The target is a DUF2805 domain-containing protein from Burkholderiales.

Target sequence: MAKTAPRLSPEDLKRVIATAWEDRPPYNKVLLEHGIGHGALVALLKRELTPTAYKLWTARGKAAKGPASKSTWPHGR

Its binding site is mostly helical, and the binder is an antibody Fv of 231 residues.

Starting design: VH: EVQLVQSGAEVKKPGSSVKVSCKASGGIFDLLAISWVRQAPGQGLEWMGVIILVFGTTNYAQKFQGRVTITADESTSTAYMELSSLRSEDTAVYYCARPDKLLGPPYYWGQGTLVTVSS VL: NFMLTQPHSVSESPGKTVTISCTRSSGSIGSSVFQWYQQRPGSAPTTVIYENSLRPSGVPDRFSGSIDSSSNSASLTISGLKTEDEADYYCQSFELRRKLLVFGGGTKLTVL

A model of the two together, with the target as the first chain:
């Protein structure tokens, strides 16, 4: 909402998503490797993912914010 | 306009293999994930498996594990489903399907490919 | 794993409302999202509901989808039935985390 989602080729989008799935907030790896800031990434993934896939991505990011953990406890729900 | 165009009907002998193709066109992200679903005459839809190109992974229904191979050629936007050791009960229409959005369920469907297995 | 059970057939008169159920045999229905597909004779399936309740562009708003956690079921409701709605309808469960798709057995809708 705050940023316009970038237009990417299918190949670039595939790479960005793969990076974003491994990265965590504030998504510095995505920024470094693809030049896409956090707000633009959120706008991009809201557009390109189903609601369920987007929700899964955000839940994964919340779980990765804290120190490394063995917990299966949902973080930030 | 998103289109999935499948290869033509095939007649096969028991024990052989078939490879059905599915060419995606008309969308920006034509080949991000492809599911294969079959339908025997007068029967319901049966999921066979999926290839998820974003992650480079496949997942097959247990019933078809060991007999089905799903692949894709990104340069031609074409997915393939190969089913081996064919039996008469494999006679069916085989569909490919892709999501509307990334990592979604089947949404756009190909026209279907009839595979007939008979002696 | 689980099965999705649909009635074999349902029938109703034009202008009326029909509901087609899709019951999950085990595990919570909330662990997945549901799609509904329409298939007319001799044709490929088409999507009429995805993400439990969303309609693709071009699908009339008389088609609606819902989830009932208490009965562990998904439902497709078609109001204002038209003869063109006569088709087979399949529910489908999708769990992205597991990369798992399950189809219901299908329901033949007859509009009399």
């Amino acid at each position: 909402m705050a940023k316009t989602a970038p237009r990417l080729s299918p190949e670039d989008l595939k790479r960005v998503i793969a990076t974003a799935w491994e990265d965590r907030p504030p998504y510095n790896k995505v920024l470094l490797e693809h030049g896409i800031g956090h707000g633009a990434l959120v706008a991009l993934l809201k557009r390109e993912l189903t609601p369920t896939a987007y929700k899964l991505w955000t839940a994964r990011g919340k779980a990765a914010k804290g120190p490394a953990s063995k917990s299966t406890w949902p973080h930030g729900r | 306009e998103v289109q999935l165009v499948q290869s033509g009907a095939e007649v096969k002998k028991p024990g052989s293999s078939v490879k059905v193709s599915c060419k995606a066109s008309g969308g920006i992200f034509d080949l991000l994930a492809i599911s294969w679903v079959r339908q025997a005459p007068g029967q319901g839809l049966e999921w066979m498996g999926v290839i998820i190109l974003v992650f480079g992974t496949t997942n097959y229904a247990q019933k078809f594990q060991g007999r089905v191979t799903i692949t894709a050629d990104e340069s031609t936007s074409t997915a393939y489903m190969e089913l081996s050791s064919l039996r008469s009960e494999d006679t069916a229409v085989y569909y490919c399907a892709r999501p509307d959005k990334l990592l979604g369920p089947p949404y756009y469907w190909g026209q279907g490919t009839l595979v007939t297995v008979s002696s | 794993n689980f099965m999705l059970t649909q009635p074999h057939s349902v029938s109703e008169s034009p202008g009326k409302t029909v509901t087609i159920s899709c019951t999950r045999s085990s595990g919570s229905i909330g662990s997945s999202v549901f799609q509904w597909y329409q298939q007319r004779p001799g044709s490929a399936p088409t999507t009429v509901i995805y993400e439990n309740s969303l309609r693709p562009s071009g699908v009339p708003d008389r088609f609606s989808g819902s989830i009932d956690s208490s009965s562990n079921s998904a439902s497709l409701t078609i109001s204002g039935l038209k003869t063109e709605d006569e088709a087979d309808y399949y529910c489908q469960s999708f769990e992205l985390r597991r990369k798992l798709l399950v189809f219901g057995g299908g329901t033949k809708l007859t509009v009399l």

On the target, one side of the site comprises the helical residues P10, L13, K14, I17, A18 and W21. The other runs from helical R47 and E48, through a short loop at L49 and T50, into helical P51, T52, A53 and L56. Target residues carry no prefix, while H: and L: mark the binder's heavy and light chains. Numbering is sequential along each chain and follows no antibody scheme.

All structures and binding effects here are inferred by computation, not observed in experiments. Each mutant is made from, and compared with, the best design so far, called the template.

What does H:K101N do to the predicted strength of the complex?

Result: It weakens it, and the template stays. In CDR-H3, H:K101 rests against the target's loop residues L49 and T50, whereas the asparagine mutant cannot be placed reliably. Lysine has a long hydrocarbon stem beneath its charge, and a short polar side chain may be unable to replace that packing.

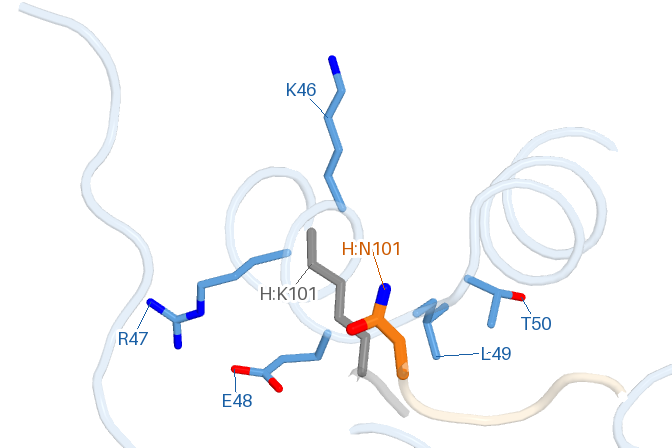
H:K101N beside target residues K46 to T50, with the old side chain in gray, the new one in orange and the target's residues in blue. Here and below, any dashes link polar atoms that lie close in one sampled model; the text counts only contacts that most of the models share.

For predicted binding, is the H:I28F mutant an upgrade or a downgrade?

Result: Neither; it is a sideways move and is not kept. Isoleucine and phenylalanine at this CDR-H1 position both lie against P10. The larger ring finds no new partner, which suggests that either nonpolar side chain is enough here.

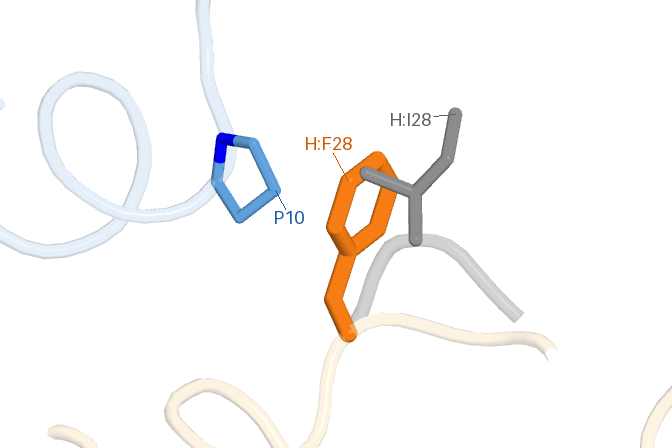
H:I28F near target P10, with the old binder laid onto the new pose.

Is H:L103I expected to leave the antibody binding better or worse than the template?

Result: Worse, so leucine stays. H:L103 in CDR-H3 touches W21, L49 and A53, bridging the two sides of the site, and the mutant has no dependable pose. Isoleucine has the same size but branches closer to the backbone, so shape seems to matter here as well as hydrophobicity.

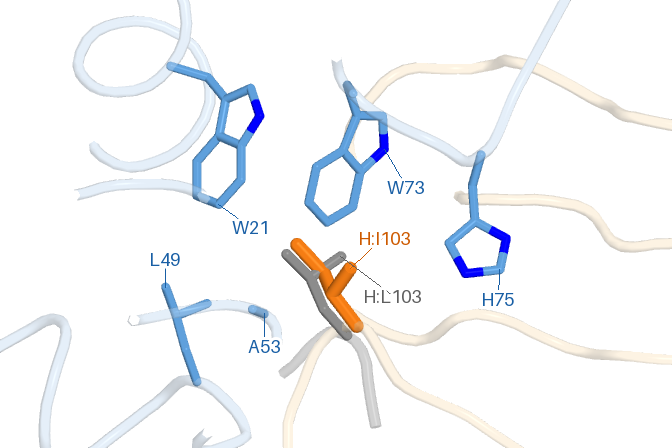
H:L103I among target residues W21, L49 and A53.

Do H:K101I and L:L96I together leave predicted binding unchanged?

Result: No, it goes down, and both edits are dropped. In the template, H:K101 meets L49 and T50, while L:L96 in CDR-L3 meets A53 and L56. The mutant's placement is uncertain. Both edits put a branch next to the backbone, which could disturb packing, but their effects cannot be separated.

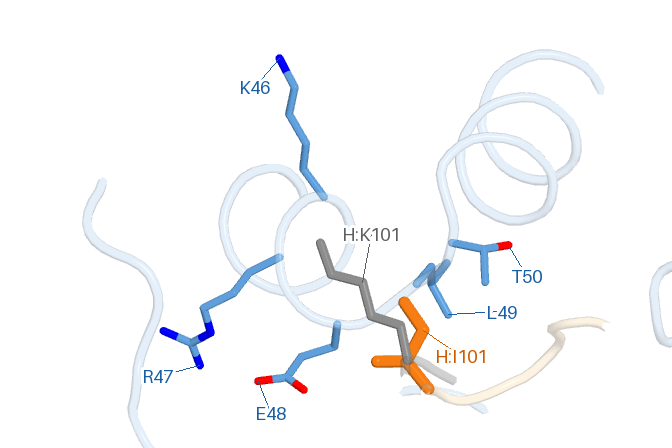
H:K101I beside target residues K46 to T50.

What does H:L102V do to the modelled strength of the complex?

Result: It strengthens it, and this mutant becomes the template. Leucine at this CDR-H3 position touches L13, E48 and L49. Valine trades L13 for I17, keeps the other two, and preserves the hydrogen bond between its backbone and that of E48. Neighbouring H:L103 loses its contact with L49. The smaller side chain may simply fit better, though the contacts alone do not establish why.

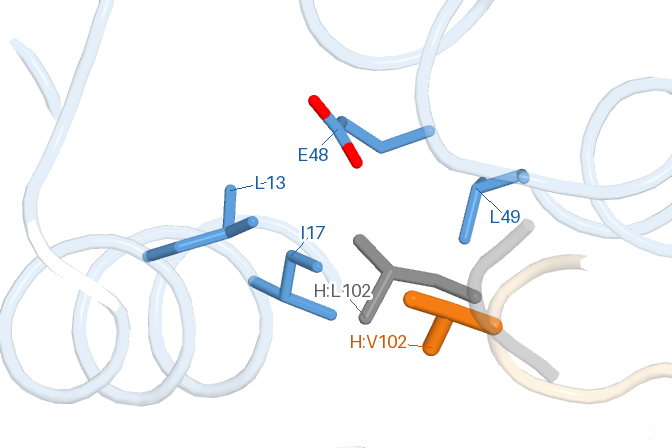
H:L102V among target residues L13, I17, E48 and L49.

Is the mutant with H:V54R and H:F55E a predicted upgrade or downgrade for binding?

Result: A large downgrade, and the template stands. In CDR-H2, H:V54 lies against K14 and I17, and H:F55 against W21 and W73. No trustworthy pose emerges after the edits. Charged groups are probably costly against these largely nonpolar partners, and arginine might also repel K14, but neither edit is tested alone.

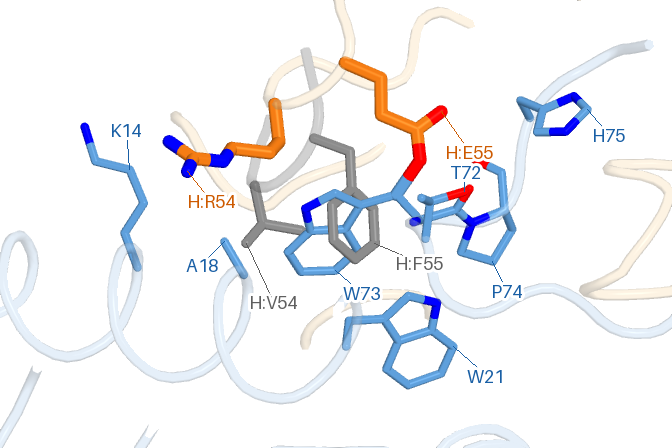
H:V54R and H:F55E near target residues K14, A18, W21 and W73.

Does H:T57Q leave computed binding better or worse than the template's?

Result: Neither; it looks about equal, and threonine stays. H:T57 in CDR-H2 touches P74, whereas glutamine makes no lasting contact with the target. This contact outside the main site therefore appears to contribute little.

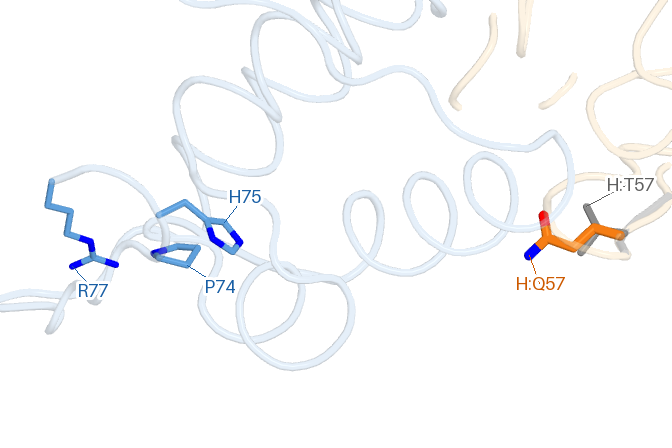
H:T57Q near target residues P74, H75 and R77.

Does H:D30S leave predicted binding unchanged?

Result: No, it goes up sharply, and H:D30S joins H:L102V in the template. The aspartate in CDR-H1 sits close to E11, bringing two negative charges together. Serine is small and neutral, and it settles against K14. Relief of that repulsion is the likely source of the gain, perhaps helped by the new contact.

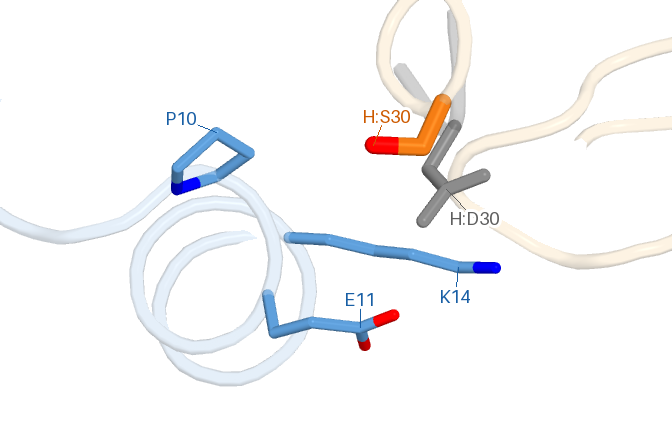
H:D30S beside target residues P10, E11 and K14.

What do H:L103I and L:R97S do to the computed strength of the complex?

Result: They weaken it greatly, and neither is kept. H:I103 retains leucine's contacts with W21 and A53 and adds a backbone hydrogen bond to T50. In CDR-L3, L:R97 leans on L56, which serine only grazes. Elsewhere, H:K101 gains E48, while L:L96 gains T52 and loses W21. Poorer coverage of L56 and W21 may outweigh the additions. H:L103I alone is unfavourable in the starting design, so the loss cannot be assigned to serine alone.

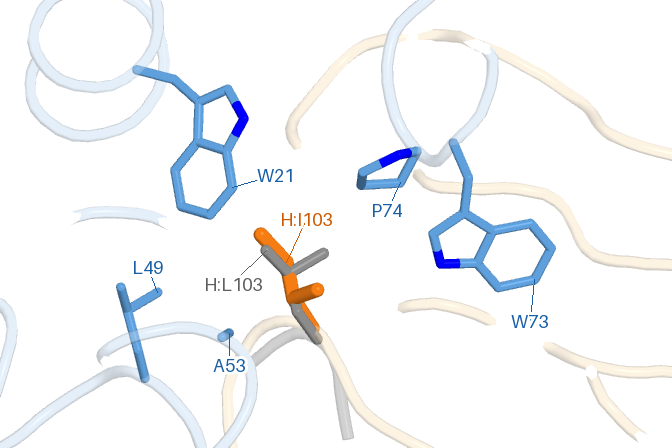
H:L103I near target residues W21, L49, A53 and W73.

For modelled binding, is L:L96H an upgrade or a downgrade?

Result: A severe downgrade, leaving the template as it is. L:L96 sits against W21, A53 and L56, all hydrophobic, and the histidine mutant has no reliable placement. A flat, polar ring is probably a poor match for this patch in both shape and chemistry.

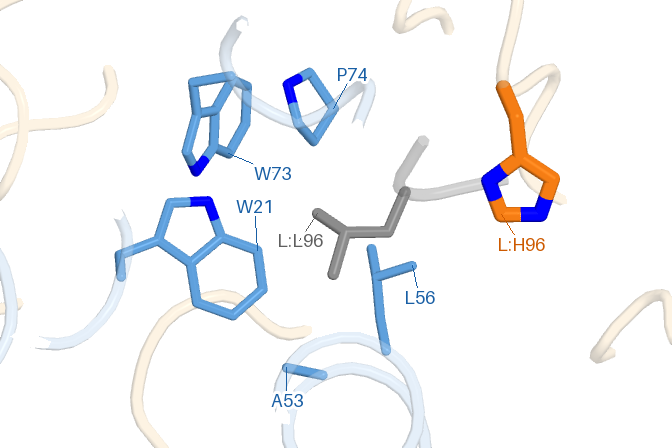
L:L96H near target residues W21, A53 and L56, with the mutant laid onto the earlier design's pose.

Is binding expected to be better or worse with L:L96F?

Result: Much worse, so leucine stays. Phenylalanine holds none of leucine's contacts with W21, A53 and L56 and finds no steady replacement. The pose shifts, L:V33 in CDR-L1 loses T52, and H:L103 gains a backbone hydrogen bond to T50. Since both a polar and a nonpolar ring fare badly, this position appears to depend on leucine's size and shape.

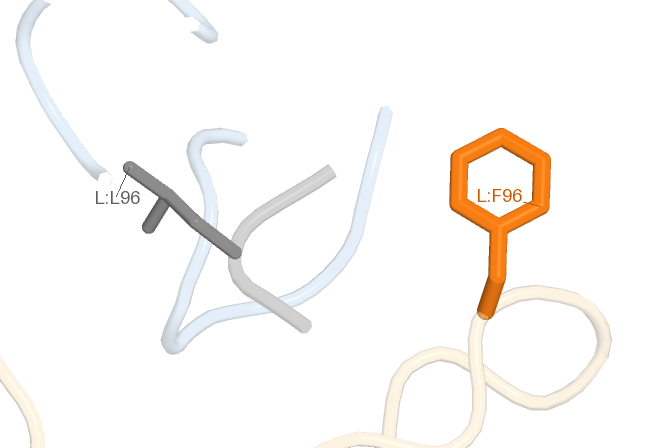
L:L96F with the old binder laid onto the new pose and no target residue close enough to be drawn.

Do H:K101W and L:R97S leave computed binding unchanged?

Result: No, it falls steeply, and the pair is discarded. The template uses H:K101 against L49 and T50 and L:R97 against L56, but the mutant's pose is too uncertain to read. Tryptophan may be too bulky and serine too short. Two positive charges also disappear, and this mutant cannot distinguish among those explanations.

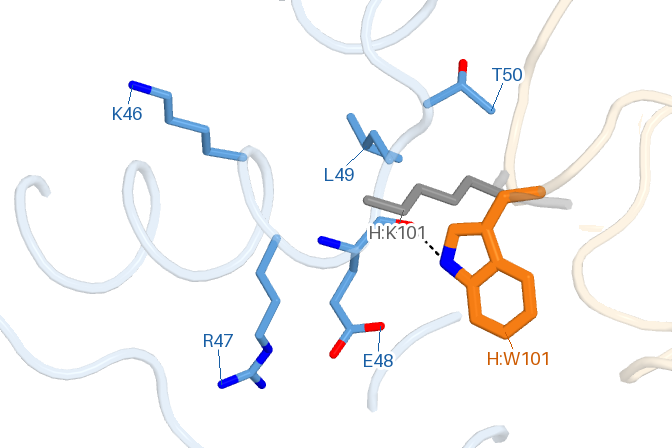
H:K101W beside target residues K46 to T50.

What do H:I52M and H:V102I do to the predicted strength of the complex?

Result: They weaken it greatly, and the template is retained. Neither H:I52 nor H:M52 in CDR-H2 touches the target consistently. H:I102 keeps valine's contacts with I17, E48 and L49 and its backbone hydrogen bonds with E48 and T50, while H:L103 regains L49. These contacts do not explain the loss, and either edit or both could be responsible.

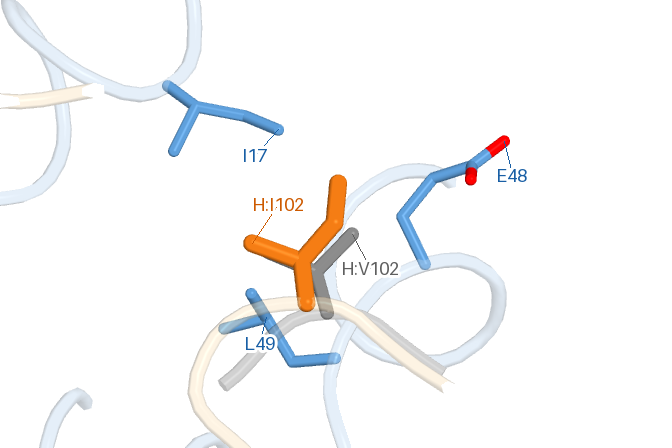
H:V102I among target residues I17, E48 and L49.

For expected binding, is the H:V102D mutant an upgrade or a downgrade?

Result: A large downgrade, so valine stays. H:V102 nestles against I17, E48 and L49 while its backbone pairs with the target's. With aspartate, no convincing pose is found. A carboxylate here would probably have to shed water beside two hydrophobic residues while also approaching the negative charge of E48.

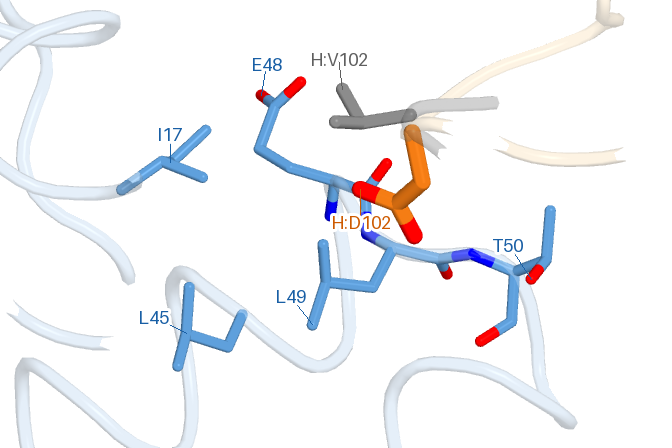
H:V102D near target residues I17, E48, L49 and T50, with the mutant laid onto the earlier design's pose.

Do H:K101S and H:L103R leave modelled binding better or worse than the template's?

Result: Far worse, and neither edit is carried forward. H:K101 covers L49 and T50, and H:L103 covers W21 and A53. The mutant cannot be positioned with confidence. Serine removes lysine's long stem and arginine brings charge to a nonpolar patch, so either could plausibly do harm.

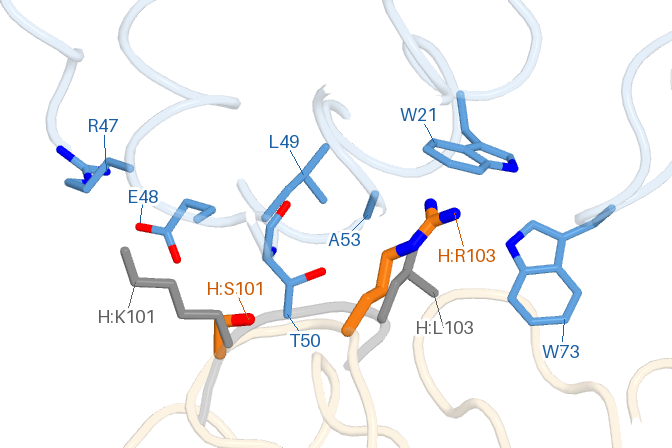
H:K101S and H:L103R near target residues W21, L49, T50 and A53, with the mutant laid onto the earlier design's pose.

Does H:K101I on its own leave predicted binding unchanged?

Result: No, it drops a long way, and lysine stays. The template's packing against L49 and T50 gives way to an unresolved pose. This time the edit is separated from L:L96I and is harmful by itself. Neither polar asparagine nor nonpolar isoleucine replaces lysine, suggesting that its reach, flexibility or positive charge matters.

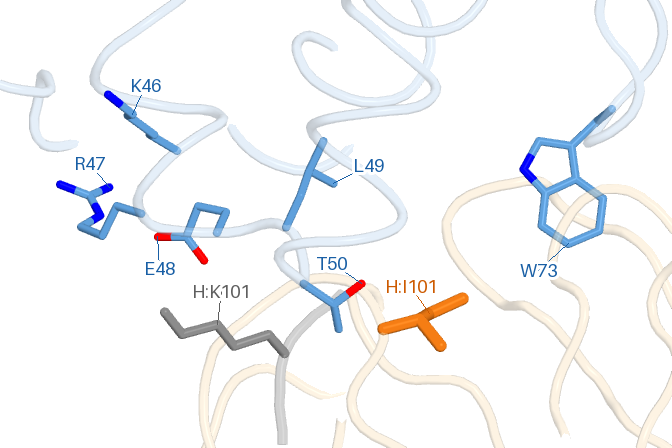
H:K101I beside target residues K46 to T50, with the mutant laid onto the earlier design's pose.

What do H:F55L and L:K99F do to the computed strength of the complex?

Result: They strengthen it, and both enter the template. H:L55 rests on W21 just as phenylalanine does, so that contact needs no aromatic ring on the binder. Neither L:K99 nor L:F99 in CDR-L3 has a steady target contact, although nearby L:L96 gains T52. A subtle adjustment of fit is possible, but the contacts give no clear explanation and neither edit can take sole credit.

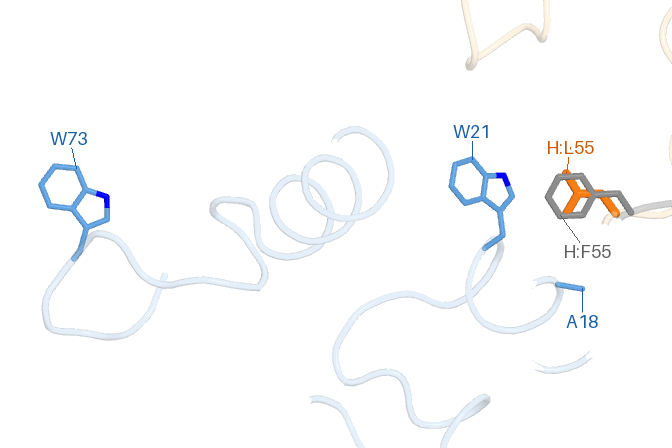
H:F55L near target residues A18, W21 and W73.

Which design is best overall?

It is this last template, which carries H:D30S, H:F55L, H:L102V and L:K99F and is predicted to bind far better than the starting design.

Final design: VH: EVQLVQSGAEVKKPGSSVKVSCKASGGIFSLLAISWVRQAPGQGLEWMGVIILVLGTTNYAQKFQGRVTITADESTSTAYMELSSLRSEDTAVYYCARPDKVLGPPYYWGQGTLVTVSS VL: NFMLTQPHSVSESPGKTVTISCTRSSGSIGSSVFQWYQQRPGSAPTTVIYENSLRPSGVPDRFSGSIDSSSNSASLTISGLKTEDEADYYCQSFELRRFLLVFGGGTKLTVL

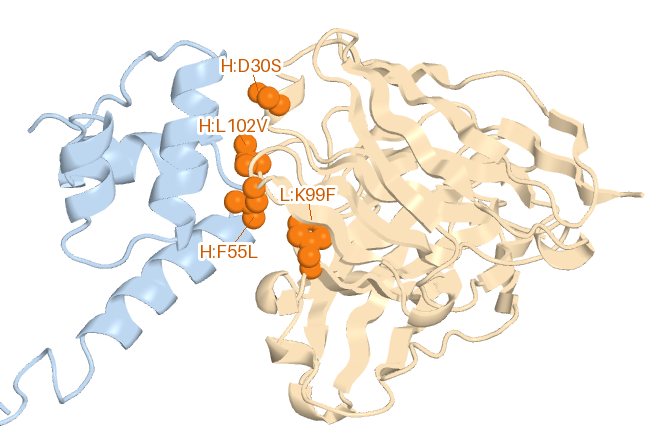
The whole final complex, with the target in pale blue, the binder in pale orange and the side chains that differ from the start as orange spheres.

What does this target want from a binder?

The predictions favor a closely fitted CDR-H3 along the target's short loop. Lysine at H:101 lies over L49 and T50, and leucine at H:103 meets W21. Between them, a compact valine at H:102 touches I17, E48 and L49 while its backbone hydrogen-bonds with E48 and T50.

On the surrounding helices, they favor aliphatic side chains, especially leucine at L:96 against W21, T52, A53 and L56. H:V54 covers K14 and I17, while leucine or phenylalanine at H:55 can meet W21. Near E11, a small neutral residue at H:30 is strongly preferred to aspartate. H:28 and H:57 tolerate the substitutions tried.

The modelled interface also includes H:L31 against L13 and K14, a salt bridge from framework H:E74 to K14, L:V33 against T52, hydrogen bonds from L:E51 to T52, and L:R97 against L56. No mutant isolates their contributions.

The predictions argue against negative charge at H:30 or H:102, rings at L:96, isoleucine at H:103, the tested replacements for H:K101, and a charged pair at H:54 and H:55. Even among hydrophobic side chains, they favor matching size and branching to each position.